# A nanobody interface with a polyketide cyclase/dehydrase/lipid transport protein

Target, a polyketide cyclase/dehydrase/lipid transport protein or one domain of it: MFRHSERLRRLADRDGVTVHTADRTGPPDEWTVRLTAPTGRTTAAWAFRAPGDEPPRVGDVLEQWLSIATRHHPMLAVPEPVRSALAADLGALLGDRLPEYLAGLGRAERSS

Starting binder, a nanobody (VHH) of 119 residues: EVQLVESGGGVVQPGGSLRLSCAASGFTLRTSWNYWYRQAAGIERELIASILPDGSTNYVDSVKGRFTISRDNSENTMYLQMNSLRAEDTGLYYCATVYFGEPSLKLVWGQGTLVTVSS

Here is the predicted structure of the unmutated complex.
Amino acid sequence: MFRHSERLRRLADRDGVTVHTADRTGPPDEWTVRLTAPTGRTTAAWAFRAPGDEPPRVGDVLEQWLSIATRHHPMLAVPEPVRSALAADLGALLGDRLPEYLAGLGRAERSS
Amino acid sequence: EVQLVESGGGVVQPGGSLRLSCAASGFTLRTSWNYWYRQAAGIERELIASILPDGSTNYVDSVKGRFTISRDNSENTMYLQMNSLRAEDTGLYYCATVYFGEPSLKLVWGQGTLVTVSS
Repeated sequence: MFRHSERLRRLADRDGVTVHTADRTGPPDEWTVRLTAPTGRTTAAWAFRAPGDEPPRVGDVLEQWLSIATRHHPMLAVPEPVRSALAADLGALLGDRLPEYLAGLGRAERSS
Repeated sequence: EVQLVESGGGVVQPGGSLRLSCAASGFTLRTSWNYWYRQAAGIERELIASILPDGSTNYVDSVKGRFTISRDNSENTMYLQMNSLRAEDTGLYYCATVYFGEPSLKLVWGQGTLVTVSS
């Protein structure tokens, strides 16, 4: 289990991708989050789950959502229509840079 | 089997033109996120053009007005038309696609085709 959130945070900082809204909305540890890009694109509201009361950070949100979109993760399993809609929303948000975010997730292990 | 195969690279004079092709198999380009990248010696691979599922296109400033990305859905092939080529356009050109390969998004890269702009 690797943390890709720092690599994804650096990409988001470079590209101006930020948390647009984040509302605590469910059982402990659930938020409803929207991300936005400087192009003006903003995602729909999607669930984000993490322990604690700290506001969601863009790197952690991207890590969770891209993991759902690219991997079938048992702990984060969602129905196929939800996964497809999330993936499409991330594709629209990240646009030109989508391959770099996917590579950032897939190359967890070269610390540098 | 999923593949992207580039072709059309070569040696061209400054001011010349080339058309690169990227033929896809095993998935449909029309519903995918499609990209051209290039890599000059000693530099990290850089995005230069994209065409998204909704048909929208984007270019980096250094190629705007000179390069055009396009997609032929009937041949499942995308193209990069490169006009007014300059020495700094020399490099390996890669196509890349993000597609749904059930149940998830997948990223595939072509092998690259070399473009040399030399007088």

The site combines helices and loops. In the starting design, the binder's CDR3 lies against target helix residues that include A69, T70, A87, P99 and L102. From CDR1, binder W33 rests on target A88, G91 and L98, while binder Y35 joins CDR2 at a target loop containing G95 and D96. Residues are numbered sequentially along each chain, not by an antibody scheme.

Nothing here is measured in a lab: a computer model predicts each structure and judges each effect from the interface. Every candidate applies one or more swaps to the running best, initially the starting design, and is compared with it.

## The CDR2 and CDR3 loops

What does L105V, which shortens a leucine in the binder's CDR3, do to the interface?

Prediction: The candidate ranks worse. L105 touches target A69 and A87 and shares a backbone hydrogen bond with A69, whereas the valine variant cannot be placed reliably. Shorter reach may matter in this setting, but there are no new contacts to confirm it.

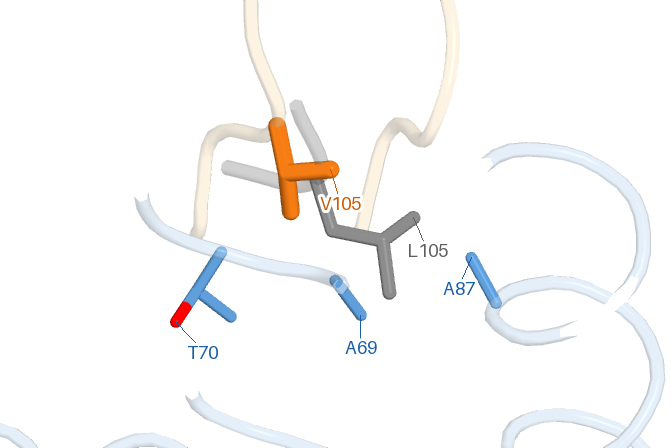
L105V laid onto the earlier design's pose, with the old side chain gray, the new one orange and target A69, T70 and A87 blue. Here and below, any dashes link polar atoms that lie close in one sampled model; only those that persist from model to model count as bonds in the text.

How does F100E fare, with an acid replacing an aromatic ring in CDR3?

Prediction: Computed binding goes down. F100 lies against target S84 and A87, and with glutamate the model finds no convincing arrangement. This helical patch probably offers little to repay the cost of stripping water from a charge.

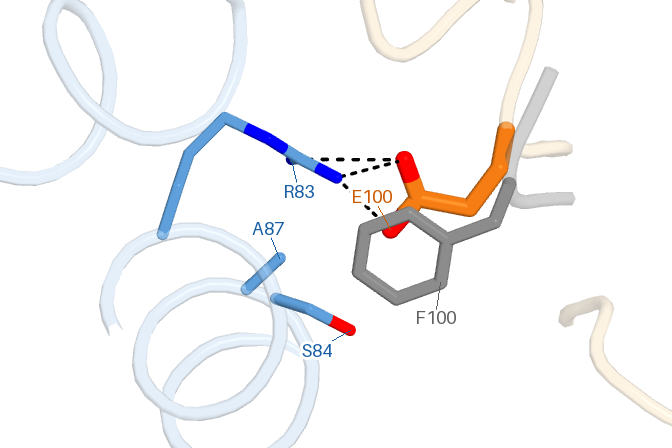
F100E beside target R83, S84 and A87.

In CDR2, what follows from L52N, a polar swap of similar size?

Prediction: Predicted binding is weaker. L52 covers target G95, while the asparagine variant's placement is uncertain. Glycine leaves its backbone exposed, and a nonpolar side chain may cover that surface better than an amide does.

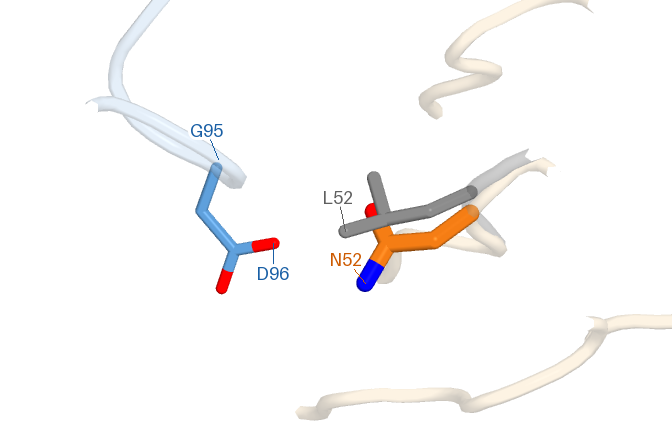
L52N near target G95 and D96.

What happens when L107I exchanges a CDR3 leucine for its isomer?

Prediction: The modelled interface deteriorates. Binder L107 sits against target P99 and L102, but no dependable complex emerges with isoleucine. Because size and hydrophobicity hardly change, the position of the branch is the likely issue.

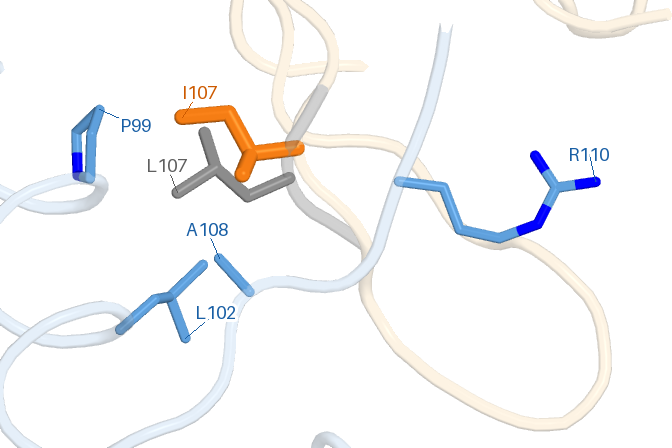
L107I with target P99, L102, A108 and R110.

And what of the same exchange in CDR2, L52I?

Prediction: It ranks worse. Leucine's contact with target G95 gives way to an uncertain binding position. Being nonpolar is apparently not enough here, and shape seems to count too.

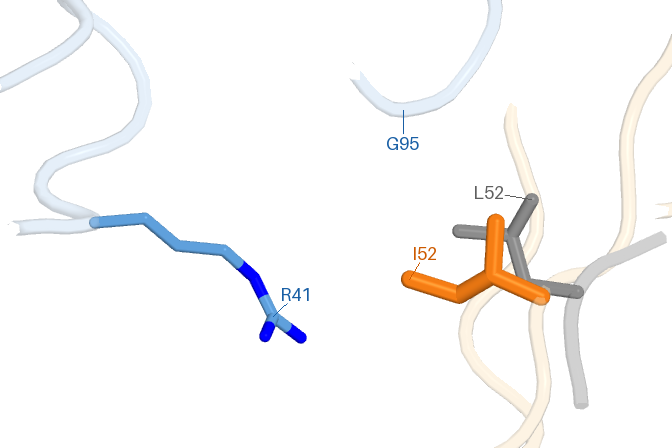
L52I with target R41 and G95.

How does K106E, a charge reversal in CDR3, affect the design?

Prediction: Computed binding goes up. K106 has no consistent partner, whereas E106 forms salt bridges with target R107 and R110. Binder Q3 and L4 also pick up target S112, and binder Y99 hydrogen-bonds to target R110. The acid plausibly helps secure the target's arginine-bearing C-terminal tail. This candidate becomes the running best.

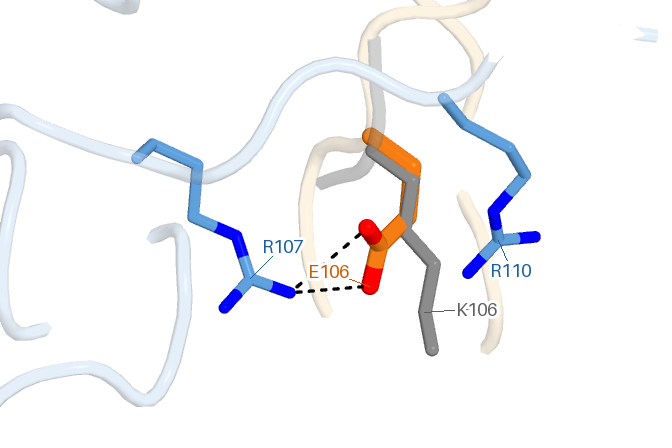
K106E beside target R107 and R110.

## CDR3 and the contacts around target G95

What comes of Y35N+S104R, which shrinks a CDR1 side chain and adds a long, basic one to CDR3?

Prediction: The candidate ranks far worse. In the running best, Y35 hydrogen-bonds to the backbone of target G95 and lies against D96 and P99, while binder S104 touches target T70 and R71. The variant has no trustworthy pose. Losing the ring could hurt, as could placing arginine near target R71, but the two effects cannot be separated.

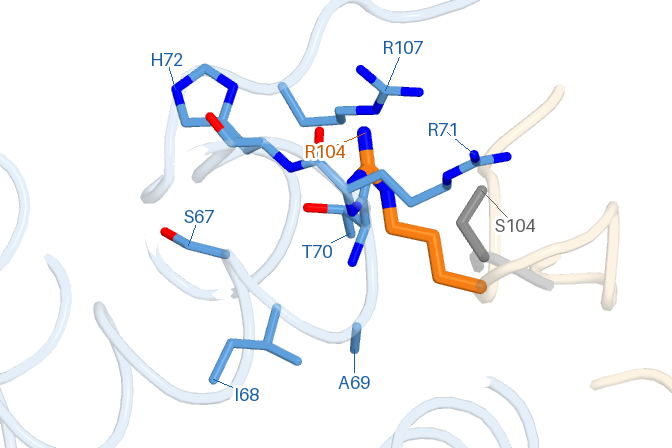
S104R laid onto the earlier design's pose, near target A69, T70, R71 and R107.

Where does L105M+E106R rank, with a flexible nonpolar residue and a positive charge side by side in CDR3?

Prediction: It ranks worse. M105 touches target A69, A87 and L102 but lacks leucine's backbone bond to A69. Binder R106 pairs with target E109 in place of the bridges to R107 and R110, and binder Q3 and L4 shift from target S112 to S111. The tail seems to settle differently, though either swap could cause the decline.

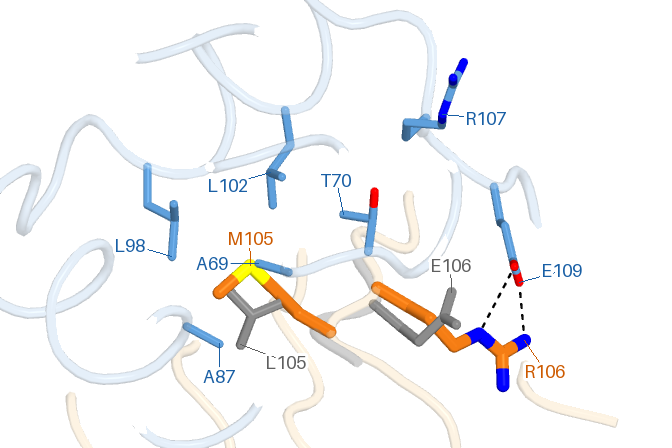
L105M+E106R among target A69, A87, L102, R107 and E109.

What if L105D puts a short acid at that CDR3 leucine?

Prediction: Predicted binding is much weaker. Leucine meets target A69 and A87, but the aspartate variant cannot be positioned with confidence. A carboxylate is probably costly in such nonpolar surroundings, even though an acid suits the next position along.

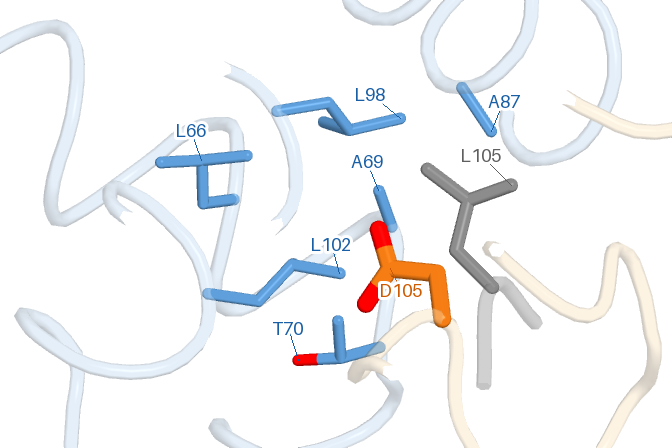
L105D laid onto the earlier design's pose, among target A69, A87, L98 and L102.

How does the design respond to S104T, an extra methyl group in CDR3?

Prediction: Computed binding stays about level. Threonine touches target T70 and R71 just as serine does, so the methyl appears to fit without adding anything. The running best keeps S104.

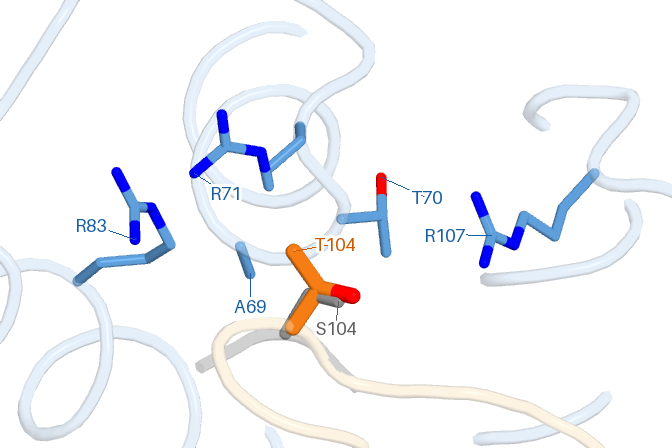
S104T near target A69, T70 and R71.

What results from L52Y+L107K, which brings a phenol ring to CDR2 and a positive charge to CDR3?

Prediction: The modelled interface deteriorates sharply. Beforehand, L52 covers target G95, and binder L107 touches target P99 and E109 while sharing a backbone hydrogen bond with R110. Afterwards, the pose is too uncertain to read. Lysine may be a poor partner for the proline ring, but neither swap is tested alone.

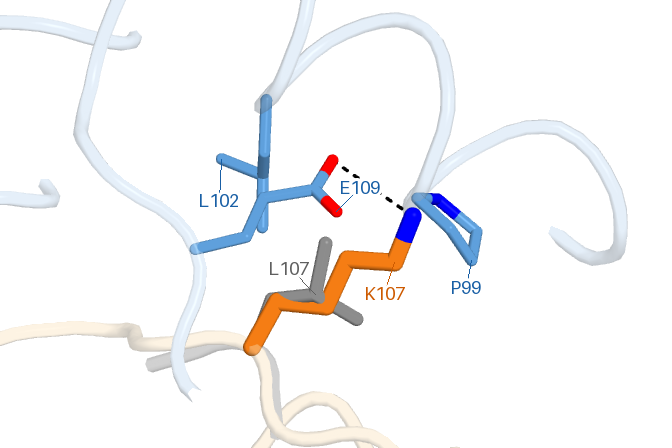
L107K with target P99, L102 and E109.

What is the effect of Y35R, arginine for the CDR1 tyrosine?

Prediction: Computed binding goes down steeply. Tyrosine combines a hydrogen bond to target G95 with packing against D96 and P99, and the arginine variant finds no settled position. Although arginine could in principle pair with D96, it probably cannot reproduce the fit of a rigid ring.

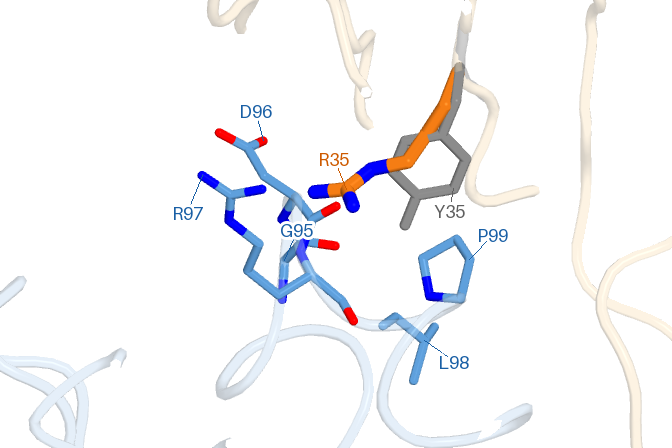
Y35R laid onto the earlier design's pose, near target G95, D96, R97 and P99.

## The CDR3 tip and its surroundings

How does L105T fare, with a small polar residue in place of the CDR3 leucine?

Prediction: It ranks about the same and is not carried forward. T105 trades leucine's contacts with target A69 and A87 for contact with T70 and a backbone hydrogen bond to target R107. The backbones of binder F100 and G101 gain bonds to target R83 and R71, respectively, while other contacts disappear, including binder Y99 with target R110. Gains and losses may cancel in a rearranged loop.

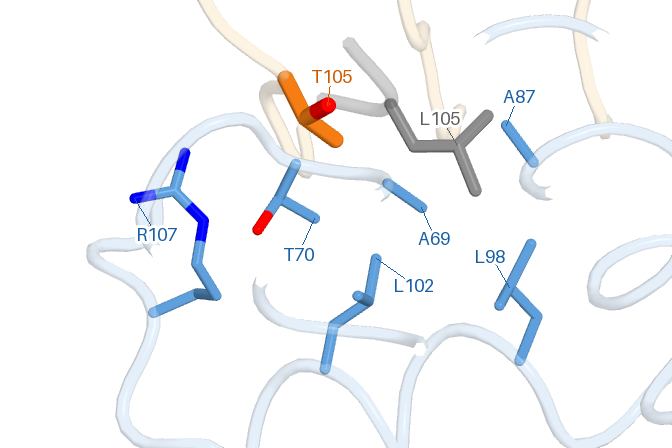
L105T among target A69, T70, A87 and R107.

What does P103E+S104G do, replacing a proline with an acid and removing the next side chain in CDR3?

Prediction: Predicted binding is much stronger. P103 rests on target R71 and R83, whereas E103 forms a hydrogen bond with R71, backbone to backbone. Binder G104 only grazes target A69, T70 and R71, and binder E106 loses its bridge to target R107. Proline has no backbone NH and glycine allows unusual turns, so the pair may let the loop fit better, though each swap's share is unknown. Both enter the running best alongside K106E.

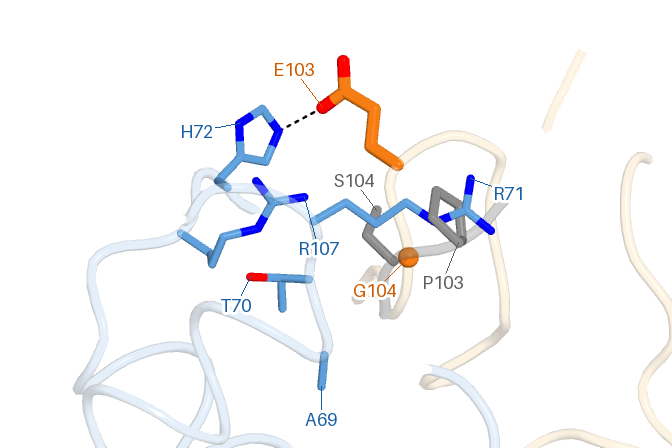
P103E+S104G, with the old binder laid onto the new pose, near target A69, T70, R71 and R107.

## The CDR loops across the site

What happens when S50G removes a small side chain from CDR2?

Prediction: The candidate ranks far worse. S50 hydrogen-bonds to target D96, and without it the model cannot place the binder reliably. The hydroxyl probably helps anchor that acid, although glycine could also loosen the binder's own strand.

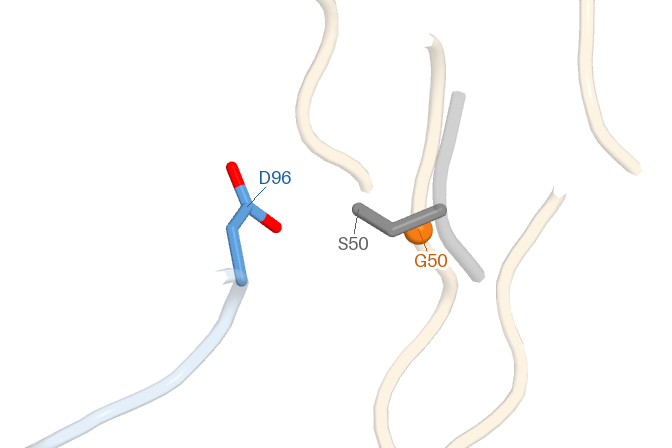
S50G beside target D96.

How does L107E, another acid in CDR3, compare with the running best?

Prediction: Predicted binding is far weaker. Binder L107 lies against target P99 and E109, with a backbone bond to R110, while the glutamate variant yields no credible complex. Lost nonpolar contact and repulsion from target E109 are both plausible causes.

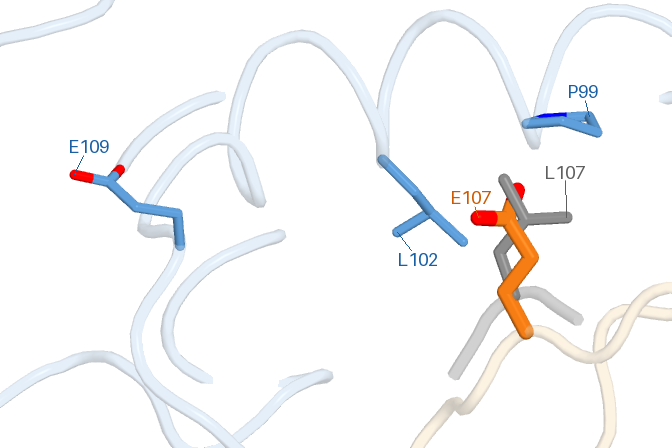
L107E near target P99, L102 and E109.

What does G104A do by adding a methyl group at the CDR3 tip?

Prediction: Computed binding goes down. Alanine makes fuller contact with target T70 and R71 than glycine does, and the backbone of binder E103 gains a hydrogen bond to target R83. These contacts do not explain the decline. Glycine's backbone freedom may matter more here than added packing.

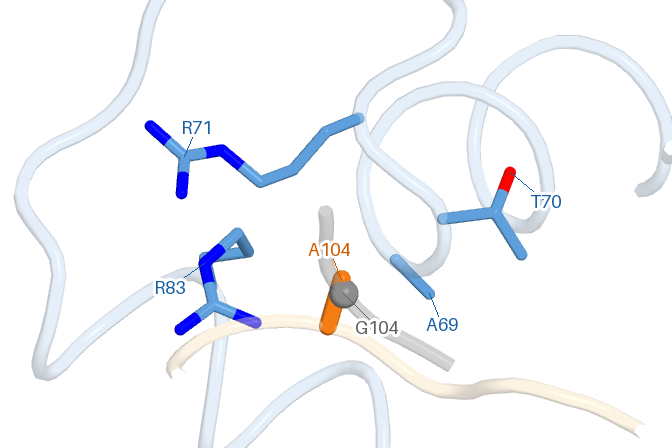
G104A with target A69, T70, R71 and R83.

What follows from Y35M, a flexible nonpolar chain for the CDR1 ring?

Prediction: The modelled interface deteriorates. Methionine still touches target D96 and P99 but loses the hydrogen bond to the G95 backbone. Nearby, binder D54 gains a salt bridge with target R41, and packing against target D96 passes from binder N58 to S50. The decline is milder than with Y35R on an earlier running best, suggesting that packing does part of tyrosine's job.

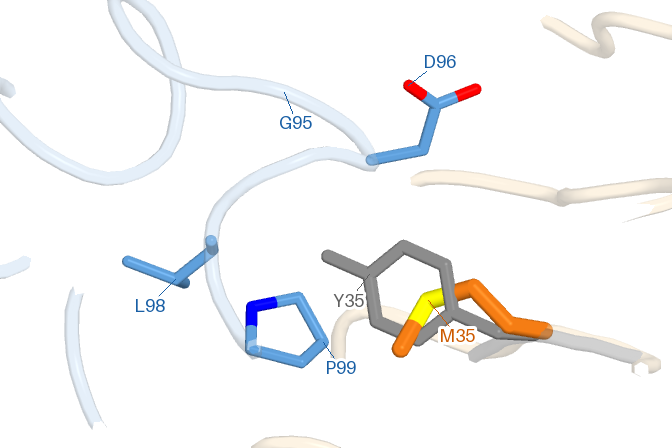
Y35M among target G95, D96, L98 and P99.

How does L52F fare, with a phenyl ring replacing the CDR2 leucine?

Prediction: The modelled interface improves. Leucine covers only target G95, whereas phenylalanine spans G95 and D96. Binder W33 loses a hydrogen bond to the backbone of target G91, but a flat ring across the loop apparently outweighs that. L52F joins the running best.

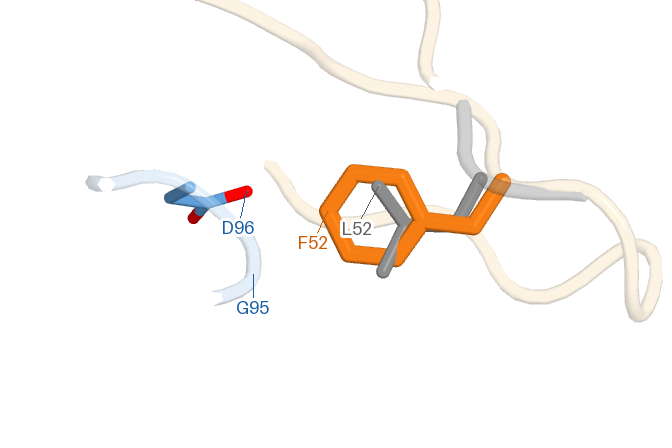
L52F beside target G95 and D96.

## The whole interface

The overall best design carries L52F+P103E+S104G+K106E. It ranks far better than the start, and its interface is predicted with confidence.

Its sequence: EVQLVESGGGVVQPGGSLRLSCAASGFTLRTSWNYWYRQAAGIERELIASIFPDGSTNYVDSVKGRFTISRDNSENTMYLQMNSLRAEDTGLYYCATVYFGEEGLELVWGQGTLVTVSS

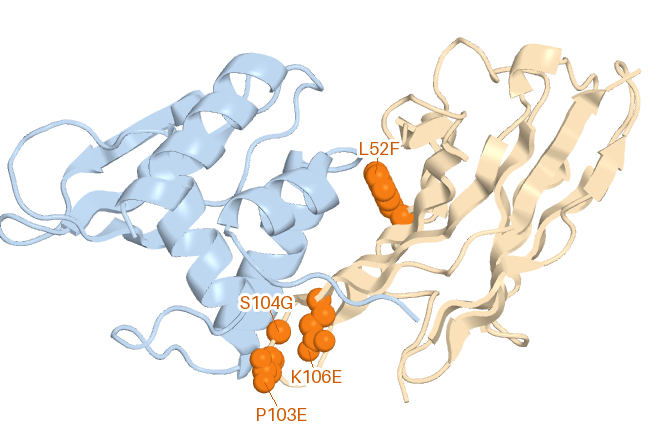
The final complex, with the target pale blue, the binder pale orange and the side chains that differ from the start as orange spheres.

At the target's G95 and D96 loop, the predictions favor binder Y35 for its ring and hydroxyl, S50 for its hydrogen bond, and a flat, nonpolar F52. Binder W33, V98 and F100 cover the neighboring helices, although W33 and V98 are never varied.

Near target R71, they favor binder E103 and G104 together, apparently for backbone fit. Leucine at binder position 105 meets target A69 and A87, and threonine ranks about equally through different contacts. Along the target's tail, they favor an acid at binder position 106 facing target R110, and leucine at 107 against target P99. Binder framework residues Q3, L4, W109 and Q111 also hold the tail in the model.

The predictions argue against acids at binder positions 100, 105 and 107, a positive charge at 106, arginine or methionine at 35, asparagine at 52 and glycine at 50. Even the conservative swaps L52I, G104A, L105V and L107I rank worse, so this target appears to want the matching shape at each position as well as the matching chemistry.